# Questions for the two-arginine loop of a plant prolyl isomerase

The most distinctive residue of this site is an arginine in a target loop, exposed, positively charged and next to a second arginine. What does a binder need to sit well against it and the surfaces on either side? The target is a peptidyl-prolyl cis-trans isomerase from Mesangiospermae, an enzyme that helps proline-containing peptides change shape, and the binder is a 94-residue minibinder.

Target: MSSSAAVGQVRASHILIKHQGSRRPASWKDPEGRIIKNTTRESAVSQLTVIREDIISGKSKFEDVASRISDCSSAKRGGDLGPFGRGQMQKPFEEATFALKVGEVSDIVDTDSGVHIIKRIA

Starting design: SEEERRESERYYNGADRVLDRFVAAAALLRRLGIDGEEDRAMYREMRRVMDRLYGLVDYIAPRRVVPDRRAYDELMREARAAADRHEAALRARQ

The predicted pose of the binder on its target:
């Protein structure tokens, strides 16, 4: 039992790829946004689609990719966002996460932060 | 709640503005040339503070919640003081 969450909560990790349309098109690894401001939404989706396929096929581990690639500072924790309940995340993110089985990886989720894939841990 | 969401945006925007100051300062330092240990130490401090600010905005944005107010105020005080020092040092070189 490597993960846990309180009743009514889930726990998840994610990989976020920001793009020129993101709310803040810069990140901990691209502080001036030199790359992000030149990344289209379509390119971000394409990159994340390949990443998702590599993870699902077993070529890569979700947490390792998150640490290298994710534009969210949770990258420093393998993408782990910790536990959350309903009403505590942006709706598309919440809905996608609660629909997952533990261990499952979501389809691409779009929010004002950018595009995500989500892995449910608990 | 809608009120909490609106309030969280104010906290996000406050941190975002301070981040912009550090981004601008880092860019200016690079244009002037990072030379010697004093410049490297200044850049390292900029990076440390930016990392903490990114941690904060990355927490607030997807949750749309008000952060721990005491922790927020402490970080903003520290970050603004550092930004003031960096900007002053860089002005002296221009």
């Amino acid at each position: 039992m490597s993960s846990s969450a309180a009743v009514g909560q889930v726990r998840a990790s994610h990989i976020l790829i920001k793009h020129q349309g993101s709310r803040r098109p810069a990140s901990w690894k691209d502080p001036e946004g030199r790359i992000i401001k030149n990344t289209t939404r379509e390119s971000a989706v394409s990159q994340l689609t390949v990443i998702r396929e590599d993870i699902i096929s077993g070529k890569s581990k979700f947490e390792d990719v998150a640490s290298r690639i994710s534009d969210c500072s949770s990258a420093k924790r393998g993408g782990d966002l910790g536990p959350f309940g309903r009403g505590q995340m942006q709706k598309p993110f919440e809905e996608a996460t609660f629909a997952l089985k533990v261990g499952e990886v979501s389809d691409i989720v779009d929010t004002d932060s950018g595009v995500h894939i989500i892995k449910r841990i608990a | 709640s809608e009120e909490e969401r609106r309030e969280s945006e104010r906290y996000y925007n406050g941190a975002d503005r301070v981040l912009d100051r550090f981004v601008a300062a880092a860019a200016l330092l690079r244009r002037l040339g990072i030379d010697g240990e004093e410049d490297r130490a200044m850049y390292r401090e900029m990076r440390r503070v930016m990392d903490r600010l990114y941690g904060l905005v990355d927490y607030i944005a997807p949750r749309r919640v008000v952060p721990d107010r005491r922790a927020y105020d402490e970080l903003m005080r520290e970050a603004r003081a550092a930004a003031d020092r960096h900007e002053a040092a860089l002005r002296a070189r221009q």

That arginine is the target's R24, and its neighbor is R23. In the starting model, the binder's helix 1 brings D16, D20 and L19 to R24, while helix 2 lays Y54 across the loop from R24 to P31. Farther along helix 2, D58 meets the target's S73, and P62 and R63 meet M89.

The structures are modeled and the outcomes computed from them, so nothing here is a measurement. Whether any of these designs binds is unknown. Each mutant is compared with the parent, meaning the best design so far.

## Along the target's loop from R23 to E32

What happens if Y54, in the middle of helix 2, becomes an aspartate (Y54D)?

Prediction: Y54D ranks worse, and the parent stays. Y54 hydrogen-bonds to the target's R24 and to the backbone of P31, and packs along R24, A26, S27, W28 and P31. D54 forms a salt bridge with R24 but packs only on W28, and the binder's D16 and D20 lose their own salt bridges with R24. The likely reason is size: a small acid covers less of the loop than a tyrosine.

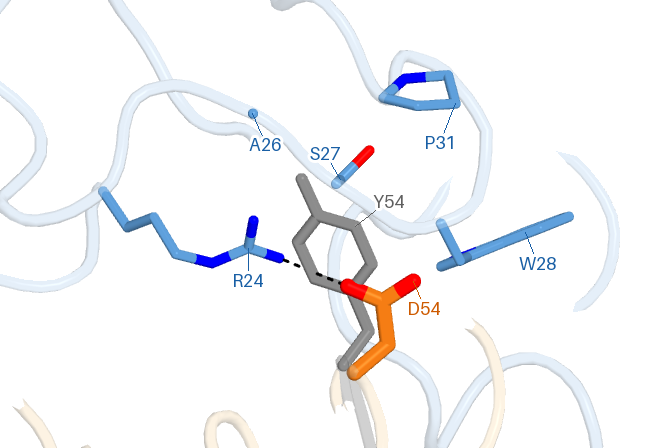
Close-up of Y54D, with the old side chain in gray, the new one in orange and target residues R24, A26, S27, W28 and P31 in blue. In every panel, a dashed line is a polar contact in that particular model; the text follows the consensus of the predictions, so the two can differ.

And if R47, earlier on helix 2, becomes an asparagine (R47N)?

Prediction: R47N is a far poorer predicted binder, so the parent is unchanged. R47 hydrogen-bonds to the backbone of the target's W28. The model cannot place N47 reliably, so its contacts can't be read. Asparagine is shorter and uncharged, which may leave it a poor stand-in for arginine.

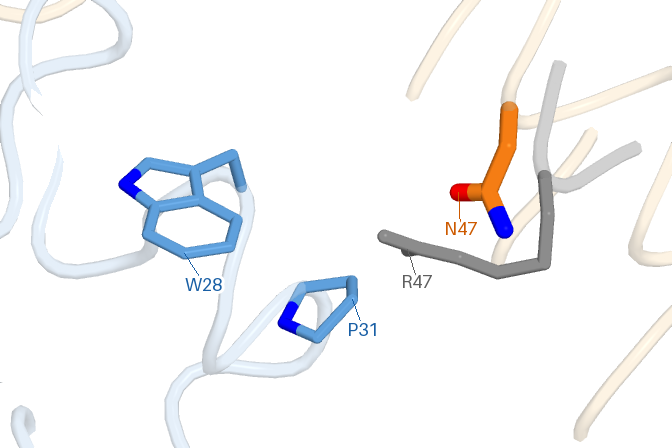
Close-up of R47N, with the mutant laid onto the earlier design's pose, beside target residues W28 and P31.

How does the end of helix 2 take two mutations at once, A61I and, in the loop just after it, R64L?

Prediction: the double mutant comes out behind, and neither mutation is kept. A61 only skims the target's Q90 and S113, whereas I61 packs on R23. R64 packs on Q90 and forms a salt bridge with D112; L64 merely grazes G87 and Q88. Leucine has no charge to offer D112, which probably hurts, but the pair can't be split into separate effects.

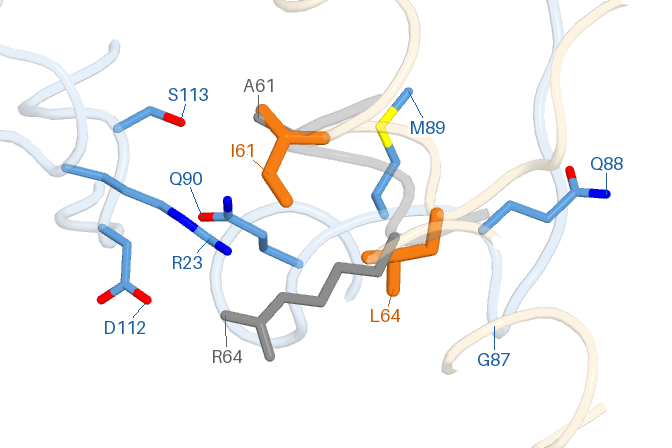
Close-up of R64L and A61I with target residues R23, G87, Q88, M89, Q90, D112 and S113.

What does L19N, a polar replacement on helix 1, do?

Prediction: L19N ranks far worse, and the parent stands. L19 packs on the target's R24, while N19 has no placement the model trusts. Asparagine is more polar than leucine, so it is probably a weaker partner for the greasy part of the arginine side chain.

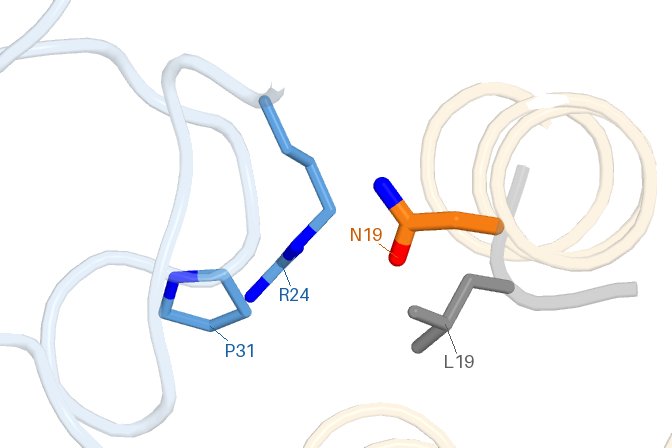
Close-up of L19N with target residues R24 and P31.

## Between R24 and the surface from S73 to F93

Helix 2 has a glycine beside Y54. What if it gains a charged side chain, G55E?

Prediction: G55E comes out ahead and becomes the new parent. G55 hardly meets the target's S73; E55 packs on S73 and forms a salt bridge with R77. The backbone of Y54 also gains a hydrogen bond to S73. Opposite charges plausibly explain the gain, since a negative glutamate now faces a positive arginine.

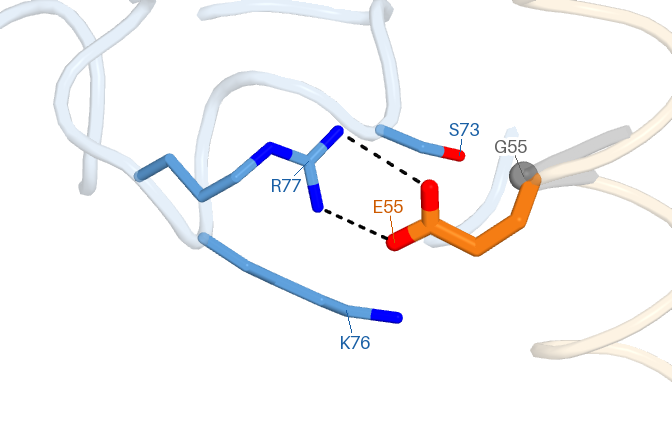
Close-up of G55E with target residues S73, K76 and R77.

Does L19N fare any differently on this new parent?

Prediction: the mutation is again predicted to be very harmful, and L19 stays. L19 still packs on the target's R24, and N19 again lacks a dependable position. The same inference fits: this spot seems to prefer a greasy side chain to a polar one.

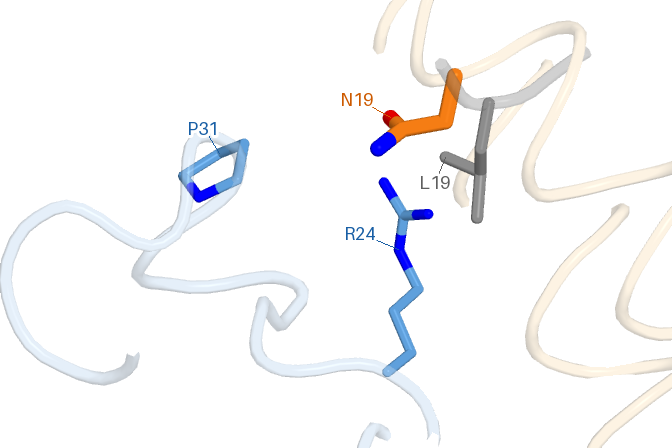
Close-up of L19N, with the mutant laid onto the earlier design's pose, beside target residues R24 and P31.

Near the end of helix 2, what if a proline becomes a leucine, P62L?

Prediction: P62L is a better predicted binder, and it joins G55E in the parent. In the previous parent, P62 has only a backbone-to-backbone hydrogen bond with the target's Q90. L62 keeps that bond and packs on L81, M89 and F93, while the backbone of A61 gains a hydrogen bond to Q90. A larger greasy side chain probably suits this largely hydrophobic patch.

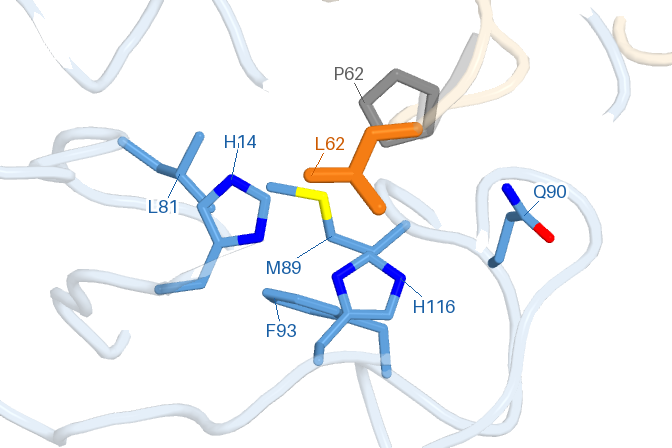
Close-up of P62L with target residues H14, L81, M89, Q90, F93 and H116.

With E55 and L62 in place, what does Y54D do now?

Prediction: Y54D ranks about the same as the parent this time, so Y54 remains. Y54 packs on the target's A26, S27 and W28, with hydrogen bonds to the backbone of P31 and, from its own backbone, to S73. D54 exchanges these for a salt bridge with R24 and packing on W28. The binder's D20 loses its salt bridge with R24, and D58 no longer packs on S73. The new charge pair may offset the lost coverage here, but the contacts don't show why the same trade costs more on the starting design.

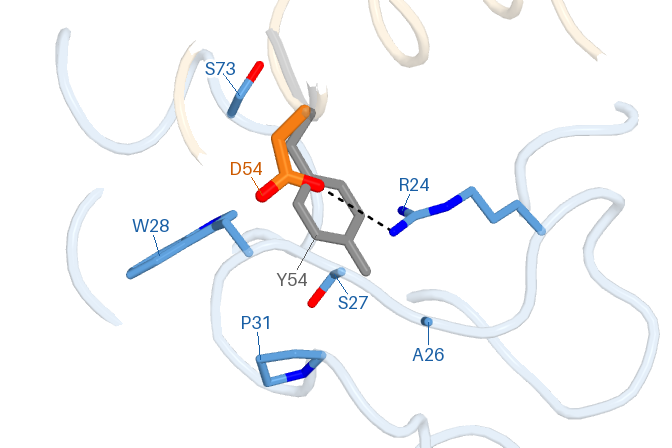
Close-up of Y54D with target residues R24, A26, S27, W28, P31 and S73.

## Helix 1 and the charged positions

What if A27, on helix 1, loses its side chain through A27G?

Prediction: A27G is predicted to be harmless, level with the parent, which stays. Both A27 and G27 do no more than skim the target's E32, so there is probably little contact here to lose.

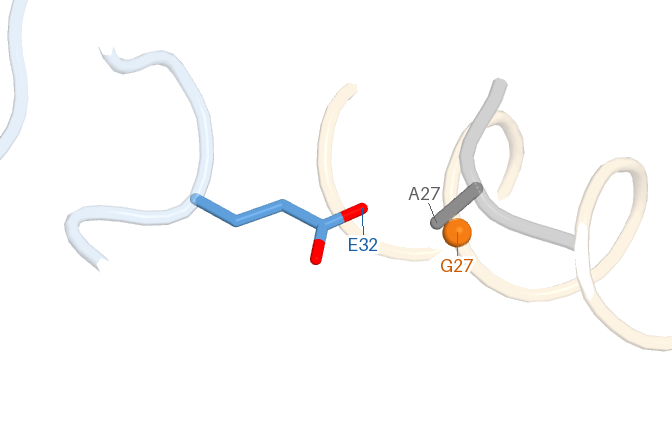
Close-up of A27G with target residue E32.

What if two charged residues turn uncharged together, R30I on helix 1 and E55W on helix 2?

Prediction: this mutant ranks worse, and the parent keeps both charges. R30 forms a salt bridge with the target's E32, though it also sits near the like-charged R34; I30 has no lasting contact. E55 packs on S73 and pairs with R77, whereas W55 only brushes both. V23 and Y54 lose contacts too. Two charge pairs vanish, a plausible cost, but which mutation matters more is unknown.

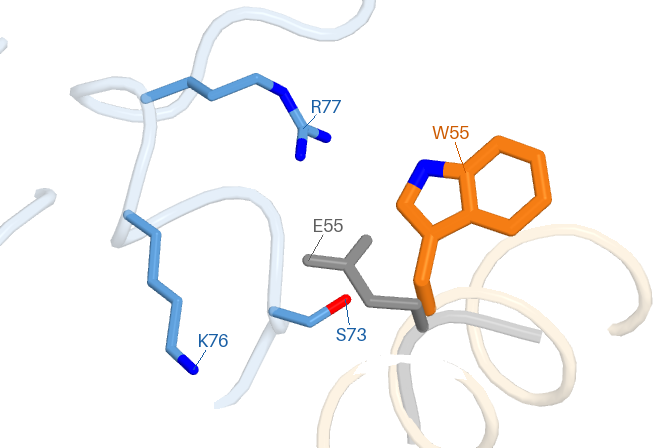
Close-up of E55W with target residues S73, K76 and R77.

What if helix 2 takes two ring-bearing side chains, E55H and A61Y?

Prediction: the double mutant is far behind, and the parent is kept. H55 only grazes the target's S73 and R77, without the salt bridge E55 makes. Y61 packs on R23, Q90 and D112 and hydrogen-bonds to D112, and N13 gains a hydrogen bond to R23. Against that, the binder's R64 loses its salt bridge with D112, and A61's backbone bond to Q90 goes. Losing glutamate's negative charge may contribute, but the two mutations can't be judged separately.

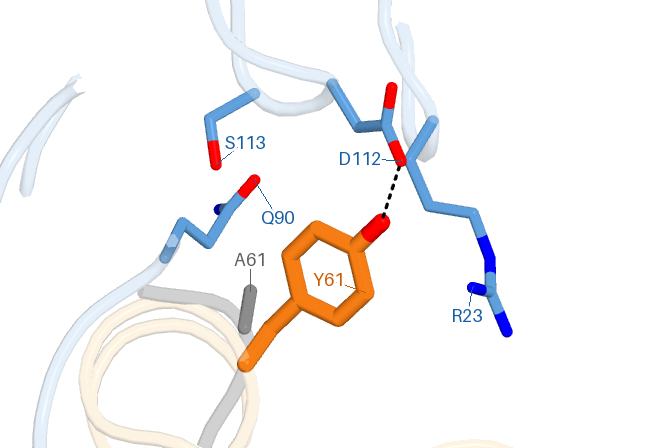
Close-up of A61Y with target residues R23, Q90, D112 and S113.

And on helix 1, S8I together with D16T?

Prediction: the pair ranks better, and both mutations enter the parent. Neither S8 nor I8 touches the target steadily. D16 forms a salt bridge with the target's R24, while T16 only grazes it. Y54 swaps a hydrogen bond to the backbone of P31 for one to the backbone of S27. These contacts don't explain the gain, and nothing shows which mutation brings it.

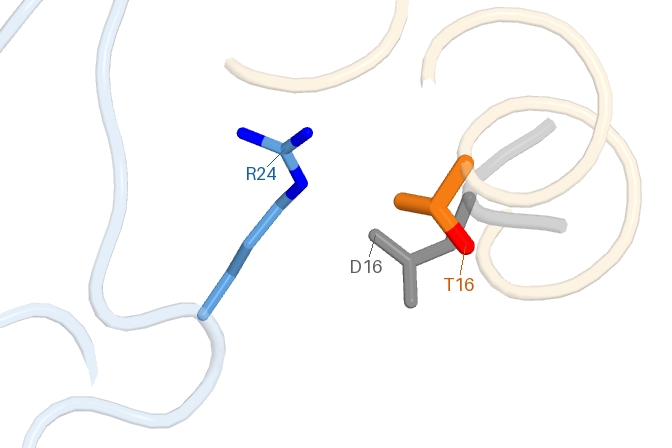
Close-up of D16T with target residue R24.

What if D20, also on helix 1, is lengthened to a glutamate, D20E?

Prediction: D20E makes no clear difference, and the parent keeps D20. D20 forms a salt bridge with the target's R24; E20 has the same charge but no steady contact, and L19 stops packing on R24. Meanwhile E55 packs on K76 and V57 on R24, which may make up for the loss.

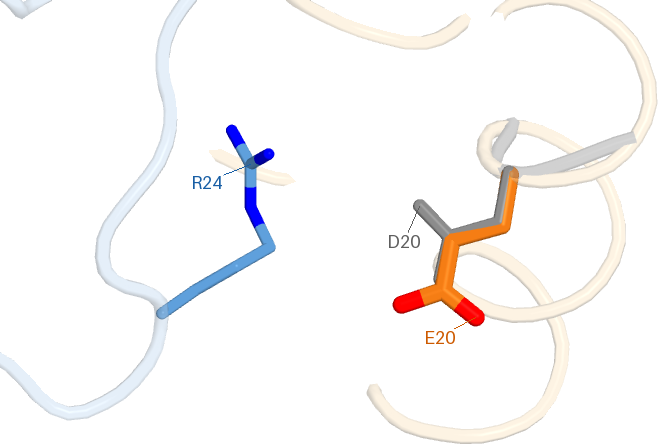
Close-up of D20E with target residue R24.

## The S73 contact and the patch at L81, M89 and F93

What if D58 on helix 2 reverses its charge, D58R, while R64 becomes a lysine, R64K?

Prediction: the mutant ranks far worse, and the parent stays. D58 packs on the target's C72 and hydrogen-bonds to both the side chain and the backbone of S73. R64 packs on Q90 and pairs with D112, despite sitting near the like-charged R23. Neither new side chain can be placed reliably. A large positive arginine is a drastic replacement for a small acid, so D58R may well contribute, but the two are not tested apart.

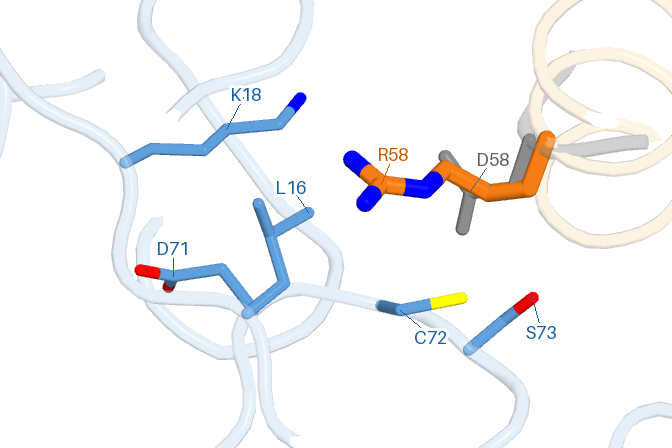
Close-up of D58R, with the mutant laid onto the earlier design's pose, beside target residues L16, K18, D71, C72 and S73.

Does the shape of the greasy side chain at position 62 matter, as in L62I?

Prediction: L62I is neutral, and the parent keeps L62. L62 packs on the target's L81, M89 and F93; I62 keeps M89 and F93 along with the backbone bond to Q90. Isoleucine is as greasy as leucine and similar in size, which probably explains the small difference.

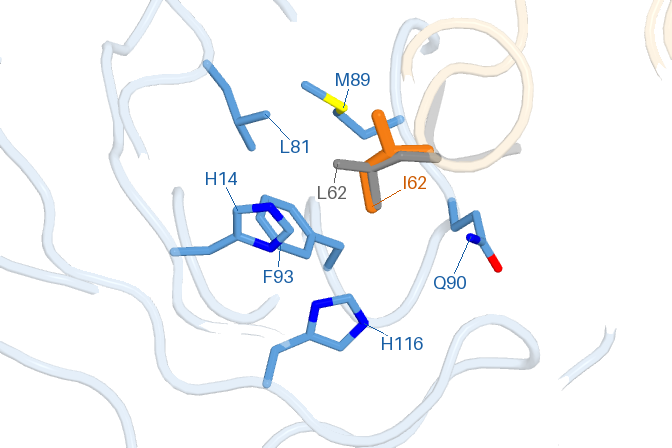
Close-up of L62I with target residues H14, L81, M89, Q90, F93 and H116.

And a smaller side chain there, L62V, combined with Y12F on helix 1?

Prediction: the double mutant is a poorer predicted binder, and neither mutation is adopted. F12 packs on the target's R23 just as Y12 does. V62 holds L81 and M89 but loses F93, and R64 trades its salt bridge with D112 for contacts with Q88 and M89. Valine's smaller size may leave the patch less well covered, though Y12F can't be ruled out as a cause.

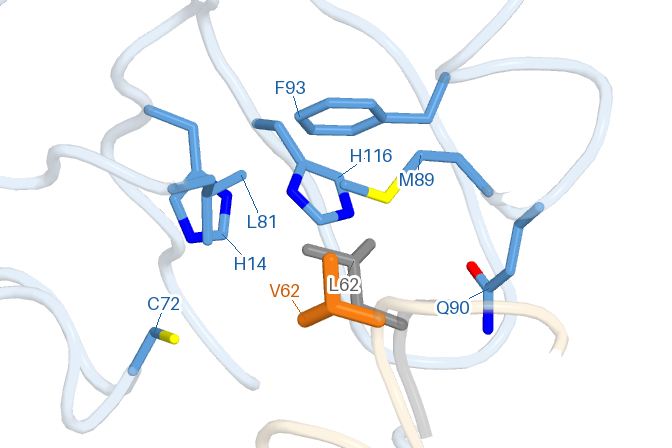
Close-up of L62V with target residues H14, C72, L81, M89, Q90, F93 and H116.

## What this target wants from a binder

The overall best design carries S8I, D16T, G55E and P62L, and is predicted to be a far better binder than the starting design.

Final design: SEEERREIERYYNGATRVLDRFVAAAALLRRLGIDGEEDRAMYREMRRVMDRLYELVDYIALRRVVPDRRAYDELMREARAAADRHEAALRARQ

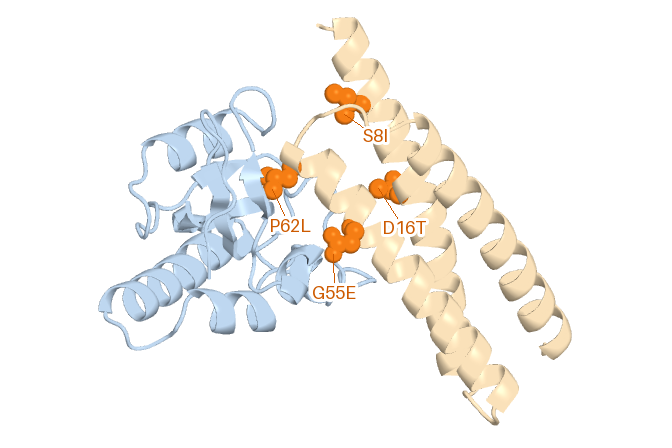
The whole final complex, with the target in pale blue, the binder in pale orange and the side chains that differ from the start as orange spheres.

The predictions favor a greasy residue at position 19 against the target's R24, since asparagine falls far behind on two different parents. They favor arginine over asparagine at 47, near W28. At 62 they favor a greasy side chain with enough bulk for L81, M89 and F93: leucine beats proline, isoleucine matches leucine, and valine is less certain because it came with Y12F.

Position 55 favors a negative charge facing K76 and R77. Glutamate beats glycine, and tryptophan and histidine both appear in losing pairs. Keeping D58 at S73 and R64 at D112 looks prudent, though every mutation at either position came with another.

Some positions are more forgiving. Tyrosine at 54 is the safer choice, but aspartate matches it on a later parent. D20E and A27G change little, and the D16T pair shows that one salt bridge with R24 can go without the design losing rank. What the predictions warn against is a polar residue at 19, a short neutral one at 47, and, more tentatively, giving up the charges at 55 and 64.